Side-chain edits in a minibinder for a FeoA-like domain

The starting design is a 68-residue minibinder that lays its beta strands against the strands and loops of its target, a ferrous iron transporter FeoA-like domain-containing protein from Pseudomonadota. Nothing here was measured; every structure and outcome is a computed prediction.

Target sequence: MTSAAITTRLALSPDTLLLTALAPNRVTTIVGLTAAQGENNSSGLLQRLAELGFMAGETISVLRRGPGGREPIAVQVGDTVFALRRHEASCIQVKALT

Starting design: MRFKIVHEDRDDENAGFVLRDKKTREVYFLFIDNGEPYEVIRIVSKGFVKASEEDAREAFKAYLAAVQ

This is the structural model for those sequences.
Amino acid sequence: MTSAAITTRLALSPDTLLLTALAPNRVTTIVGLTAAQGENNSSGLLQRLAELGFMAGETISVLRRGPGGREPIAVQVGDTVFALRRHEASCIQVKALT
Amino acid sequence: MRFKIVHEDRDDENAGFVLRDKKTREVYFLFIDNGEPYEVIRIVSKGFVKASEEDAREAFKAYLAAVQ
Repeated sequence: MTSAAITTRLALSPDTLLLTALAPNRVTTIVGLTAAQGENNSSGLLQRLAELGFMAGETISVLRRGPGGREPIAVQVGDTVFALRRHEASCIQVKALT
Repeated sequence: MRFKIVHEDRDDENAGFVLRDKKTREVYFLFIDNGEPYEVIRIVSKGFVKASEEDAREAFKAYLAAVQ
């Protein structure tokens, strides 16, 4: 079993972050999608994110966060911009910047 | 209408709208805070810039037309 599937707040892969922790205007790469708050409601959300293009290997950046630094979050995946809520962004693992 | 809404994510008061300028094909993002326009940015090749006041007003018009 993988430790990443147990908790989303503490990635046990030290090379990754959740998108919610990514500094703005930094381009990185999606590692994968993960359940944010347990497994009950995640499968539909993860499938939707994948259908939108949030897939491992794609480039991703946070362009700007809304009022108070929370949501909505303007995100760019490849050439496409999306508006995300924090709970959606919490499902997206990205490479830690070096 | 100058801008087309191509994606949105909103709850009752806070929203984000992805807009496409129909003439230039440039992409903009409009933030709504508490039902009011908060900020408009234009997406460029390496990030974004703040939209001009006129562009921001046009983006806000597209939002108002959508929420009627």

The binder's Val18, Val27, Phe29 and Ile43 gather around target Val81, while its Phe31, Asp33 and Tyr38 meet the target loop around Pro67. Binder Asp9 and Glu39 form salt bridges with target Arg85 and Arg64, respectively. Every edit is made to the best binder so far, called the parent sequence.

The first mutant changes phenylalanine 31 to leucine, replacing a ring that lies against target Arg64, Arg65, Gly66 and Pro72. The edit is predicted to make for a far worse binder. No reliable placement emerges, perhaps because leucine lacks the broad, flat face needed to cover this patch. The parent sequence stays.

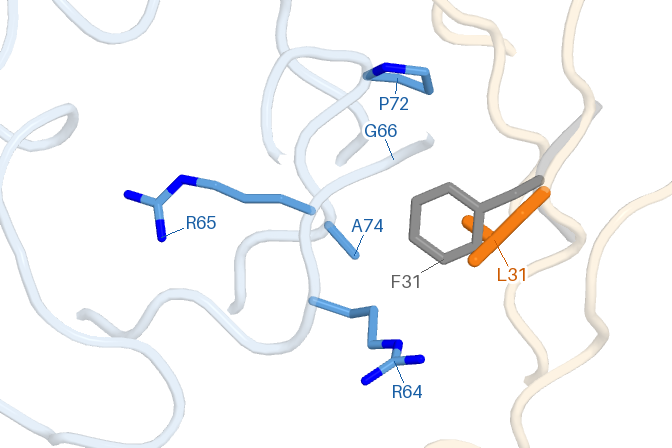
Phenylalanine 31 to leucine, overlaid on the parent's pose, with the old side chain gray, the new one orange, and target Arg64, Arg65, Gly66, Pro72 and Ala74 blue. In every panel, a dashed line is a polar contact in that particular model; a bond that most other predictions lack is treated as absent in the text.

Next, aspartate 9 to isoleucine comes with isoleucine 43 to leucine. Asp9 touches target Ala83 and pairs with Arg85, while Ile43 rests on target Leu63 and Val81. By the model's reckoning, this mutant binds far more weakly than the parent sequence, and it is dropped. Its position is uncertain, and either the lost charge pair or the altered branching could be responsible.

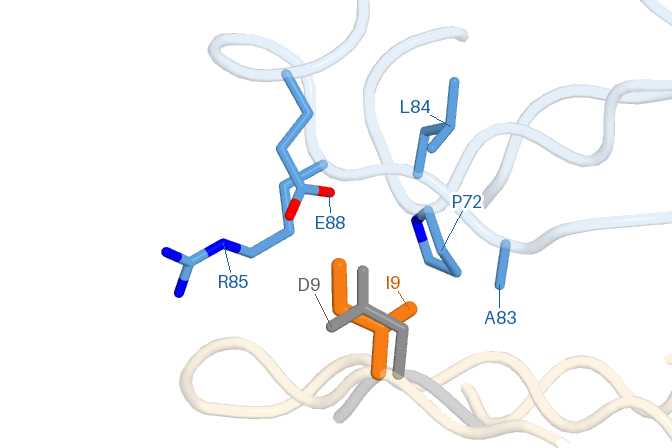
Aspartate 9 to isoleucine, near target Ala83, Arg85 and Glu88.

Phenylalanine 31 to glutamine and tyrosine 38 to methionine replace two rings at the target loop, where Tyr38 touches target Pro67. Predicted binding after these edits is sharply reduced, so neither is kept. The model cannot place the binder with confidence. Flexible chains may support the loop less well than rings, though the two effects cannot be separated.

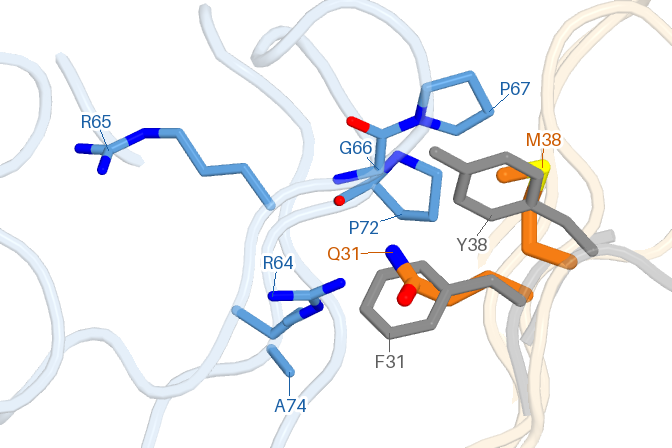
Phenylalanine 31 to glutamine and tyrosine 38 to methionine, overlaid on the parent's pose beside target Arg64 through Pro67.

Another mutant combines tyrosine 38 to isoleucine, at target Pro67, with isoleucine 43 to glutamine, at target Leu63 and Val81. Here, modelled binding suffers badly, and the parent sequence stands. There is no dependable complex to inspect, but losing a ring and putting an amide against hydrophobic residues are both plausible costs.

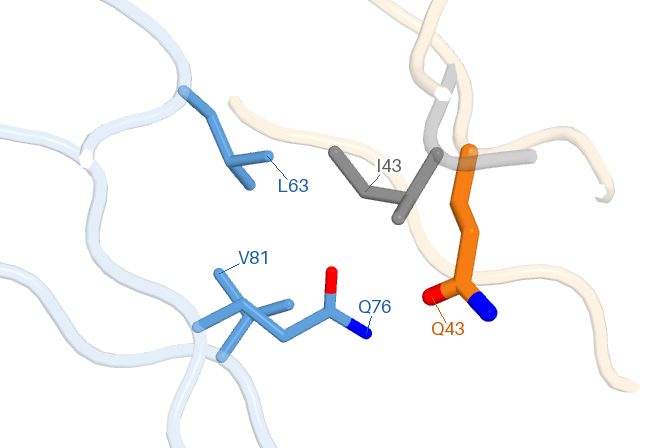
Isoleucine 43 to glutamine, overlaid on the parent's pose beside target Leu63, Gln76 and Val81.

Aspartate 11 to glycine removes a negative charge near target Glu71, and its companion, phenylalanine 31 to arginine, replaces the ring beside target Arg64 and Arg65. The expected effect is that binding gets much weaker, and both are discarded. The binder has no convincing placement. Arginine may be unwelcome beside two others, although glycine could also loosen the binder's loop.

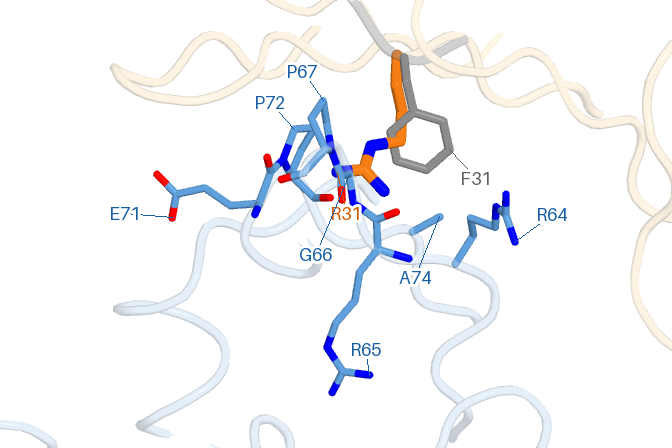
Phenylalanine 31 to arginine, overlaid on the parent's pose near target Arg64, Arg65, Glu71 and Pro72.

Histidine 7 to aspartate is paired with alanine 15 to tryptophan. His7 touches target Phe82 and Ala83 and hydrogen-bonds to the latter's backbone; Ala15 only grazes target Pro72 and Arg85. The pair makes for a far worse predicted binder and is not kept. With no trustworthy structure, the suspects are a charge against a nonpolar patch and too much bulk at position 15.

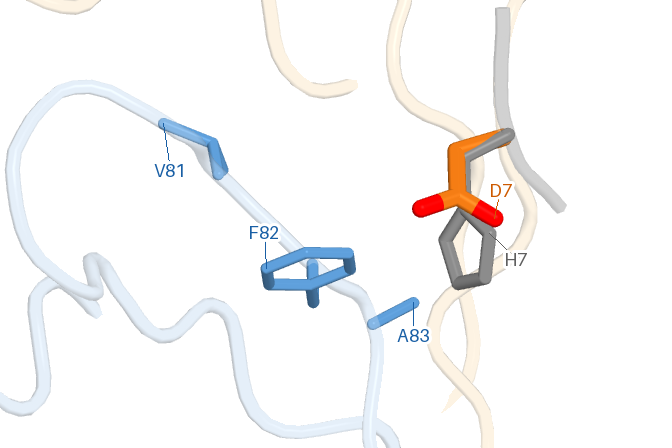
Histidine 7 to aspartate, overlaid on the parent's pose beside target Val81, Phe82 and Ala83.

Valine 27 to tryptophan enlarges a side chain that touches target Val81. The model rates this mutant a much weaker binder than the parent sequence, so valine stays. No clear binding arrangement appears, possibly because the double ring cannot fit in the cluster around Val81.

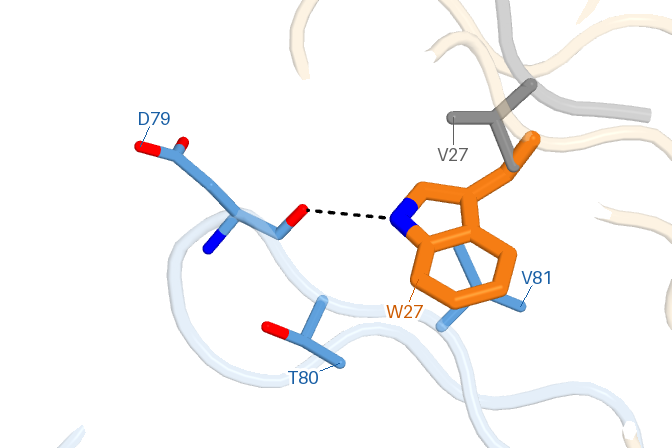
Valine 27 to tryptophan, beside target Asp79, Thr80 and Val81.

Phenylalanine 29 to tyrosine adds a hydroxyl to a ring seated on target Ala74, Val81 and Ala83. Computed binding after the edit is greatly reduced, and phenylalanine is retained. The binder's placement becomes unreliable. These nonpolar side chains probably offer the hydroxyl neither room nor a hydrogen-bond partner.

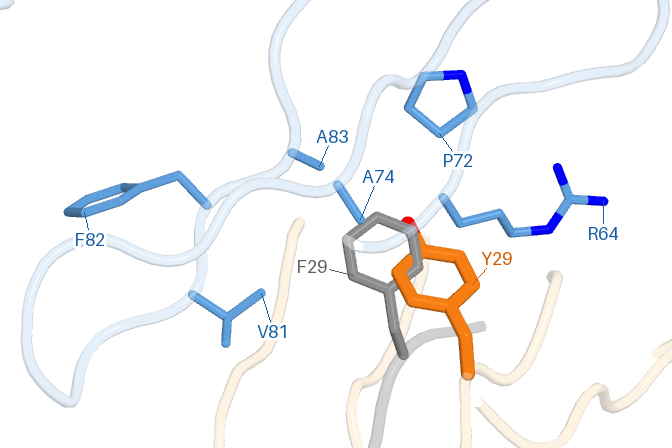
Phenylalanine 29 to tyrosine, among target Ala74, Val81, Phe82 and Ala83.

Histidine 7 to isoleucine and alanine 15 to serine revisit the contact with target Phe82 and Ala83 and the faint one with target Pro72 and Arg85. With this pair, predicted binding improves greatly, and the mutant becomes the parent sequence. Ile7 leans on Phe82 without the old hydrogen bond, and Ser15 remains marginal. Binder Asn14 now reaches target Pro67, binder Tyr38 reaches target Gly66, and binder Asp11 no longer sits close to target Glu71. A hydrophobic, strand-favoring isoleucine plausibly suits Phe82, but neither edit is tested alone.

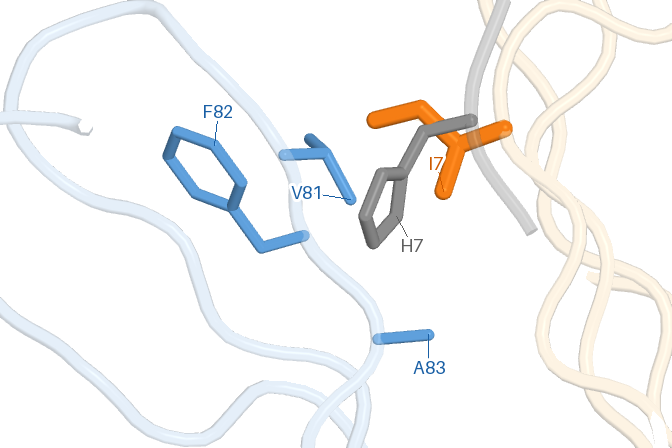
Histidine 7 to isoleucine, beside target Val81, Phe82 and Ala83.

Phenylalanine 48 to tryptophan enlarges a ring that now touches target Asn25, Leu63 and Arg64. The expected effect is weaker binding, so the parent sequence is unchanged. Trp48 keeps the Leu63 and Arg64 contacts and hydrogen-bonds to the Leu63 backbone, and binder Ile43 also meets Leu63. However, the Asn25 contact goes and binder Tyr38 leaves target Gly66, losses that may outweigh the gains.

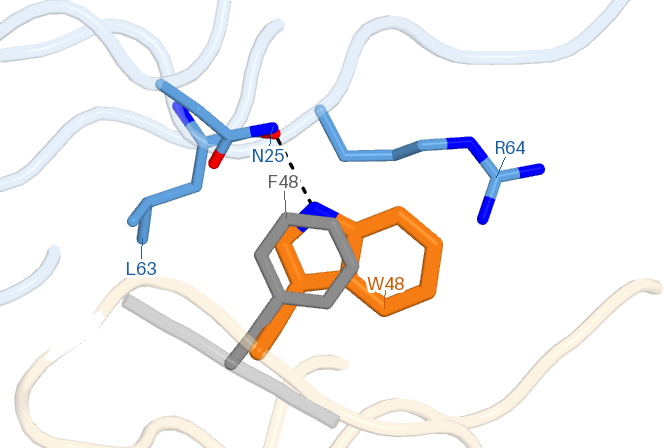
Phenylalanine 48 to tryptophan, beside target Asn25, Leu63 and Arg64.

Phenylalanine 48 to tryptophan is then combined with serine 45 to glycine, at a loop position with no steady target contact. Together they are predicted to make for a better binder, which becomes the parent sequence. Trp48 makes the same contacts as before and adds a hydrogen bond to target Asn25. The Gly45 backbone hydrogen-bonds to target Gln76, while binder Lys46 bonds to the backbone of target Gly78 and forms a salt bridge with target Asp79. Only glycine distinguishes this mutant from the previous one, so it helps when Trp48 is present, perhaps by letting the loop bend toward the target.

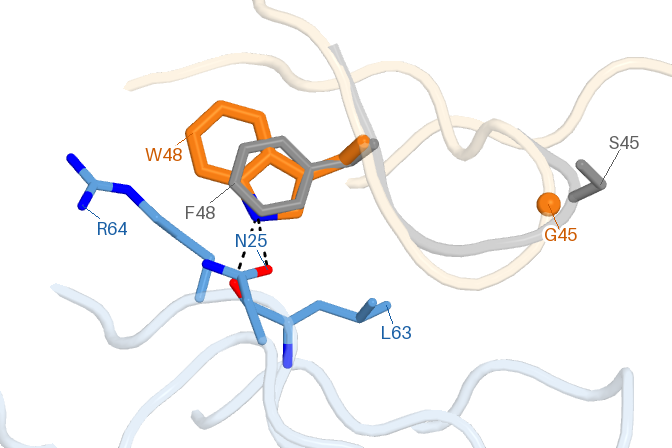
Phenylalanine 48 to tryptophan and serine 45 to glycine, with target Asn25, Leu63 and Arg64.

Aspartate 33 to histidine changes a residue resting on target Pro67. By the model's reckoning, this mutant is a stronger binder, and it becomes the parent sequence. His33 touches the same proline, and binder Asp9 now lies near the like charge of target Glu88. The contacts do not explain the gain, though a ring may fit proline better than a carboxylate does.

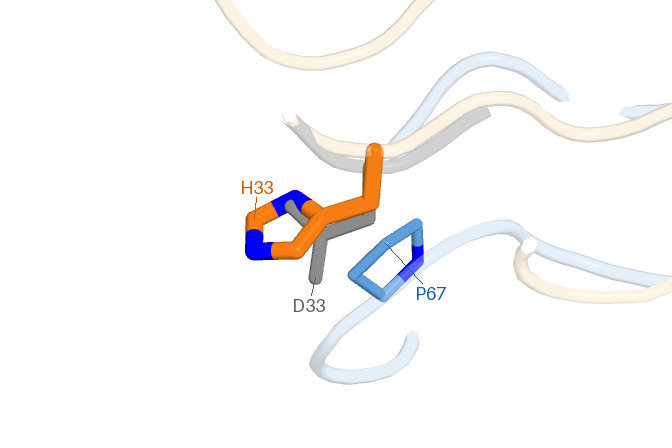
Aspartate 33 to histidine, beside target Pro67.

Tyrosine 38 to glutamine comes with lysine 46 to glycine. Tyr38 covers target Gly66 and Pro67, and Lys46 holds target Gly78 and Asp79. Predicted binding after these edits falls steeply, and neither is carried forward. The model settles on no firm arrangement, perhaps because the binder loses its hold on two target loops at once.

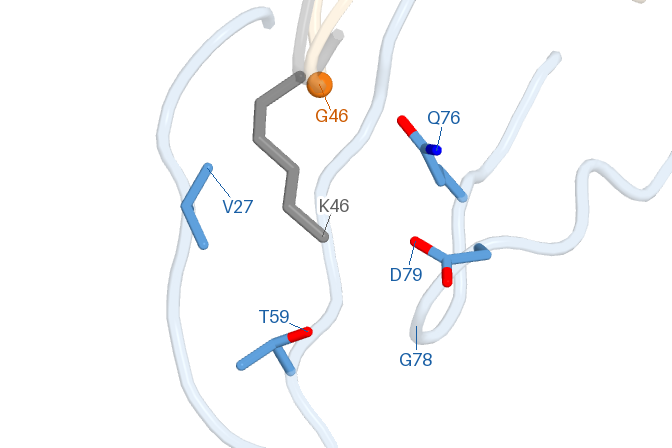
Lysine 46 to glycine, near target Gln76, Gly78 and Asp79.

Valine 27 to isoleucine adds one carbon against target Val81. In this case, modelled binding is essentially unaffected, and the parent sequence keeps valine. Ile27 makes the same contact, suggesting that the site accepts a little extra bulk, though not as much as tryptophan brings.

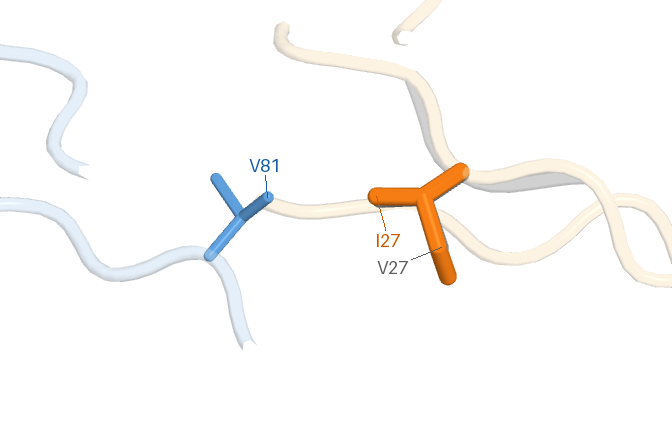
Valine 27 to isoleucine, beside target Val81.

Aspartate 9 to asparagine neutralizes the residue that touches target Ala83 and pairs with Arg85, close to Glu88. Binding is expected to get neither appreciably stronger nor weaker, so aspartate stays. Asn9 trades the salt bridge for hydrogen bonds to Arg85 and the Ala83 backbone. Those bonds, plus relief from repulsion by Glu88, may balance the loss.

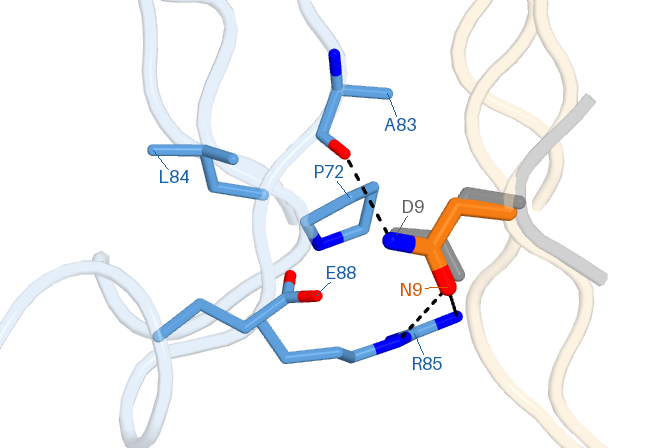
Aspartate 9 to asparagine, near target Ala83, Arg85 and Glu88.

Glycine 16 to aspartate adds a side chain where the binder only brushes target Pro72 and Ala83. The edit is predicted to make for a far worse binder and is dropped. No credible complex emerges, and there may simply be no room for a charged group here.

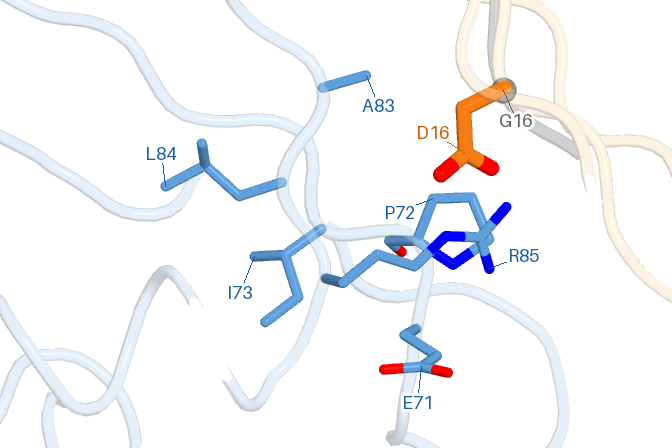
Glycine 16 to aspartate, overlaid on the parent's pose near target Glu71, Pro72, Ala83 and Arg85.

The best design of the series carries Ile7, Ser15, His33, Gly45 and Trp48. It is predicted to bind far better than the start, with a confidently modelled interface.

Final design: MRFKIVIEDRDDENSGFVLRDKKTREVYFLFIHNGEPYEVIRIVGKGWVKASEEDAREAFKAYLAAVQ

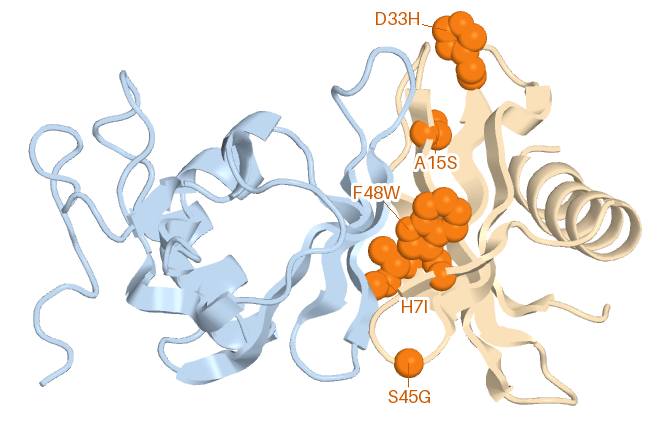
The final complex, with the target pale blue, the binder pale orange and the side chains that differ from the start as orange spheres.

The predictions favor a binder with a closely fitted nonpolar center: Phe29 over target Ala74 and Ala83, with Ile43 and a valine or isoleucine at 27 against target Val81. Along the target's Pro67 loop, they favor rings at binder positions 31, 33 and 38. Isoleucine at 7, facing target Phe82, does well in company with serine at 15.

Around that center, they favor aspartate or asparagine at 9 for target Arg85, and Gly45 with Lys46 and Trp48 to reach target Gln76, Asp79 and Asn25. They argue against leucine at 31, a hydroxyl at 29, tryptophan at 27, aspartate at 16, and tryptophan at 48 while position 45 remains serine.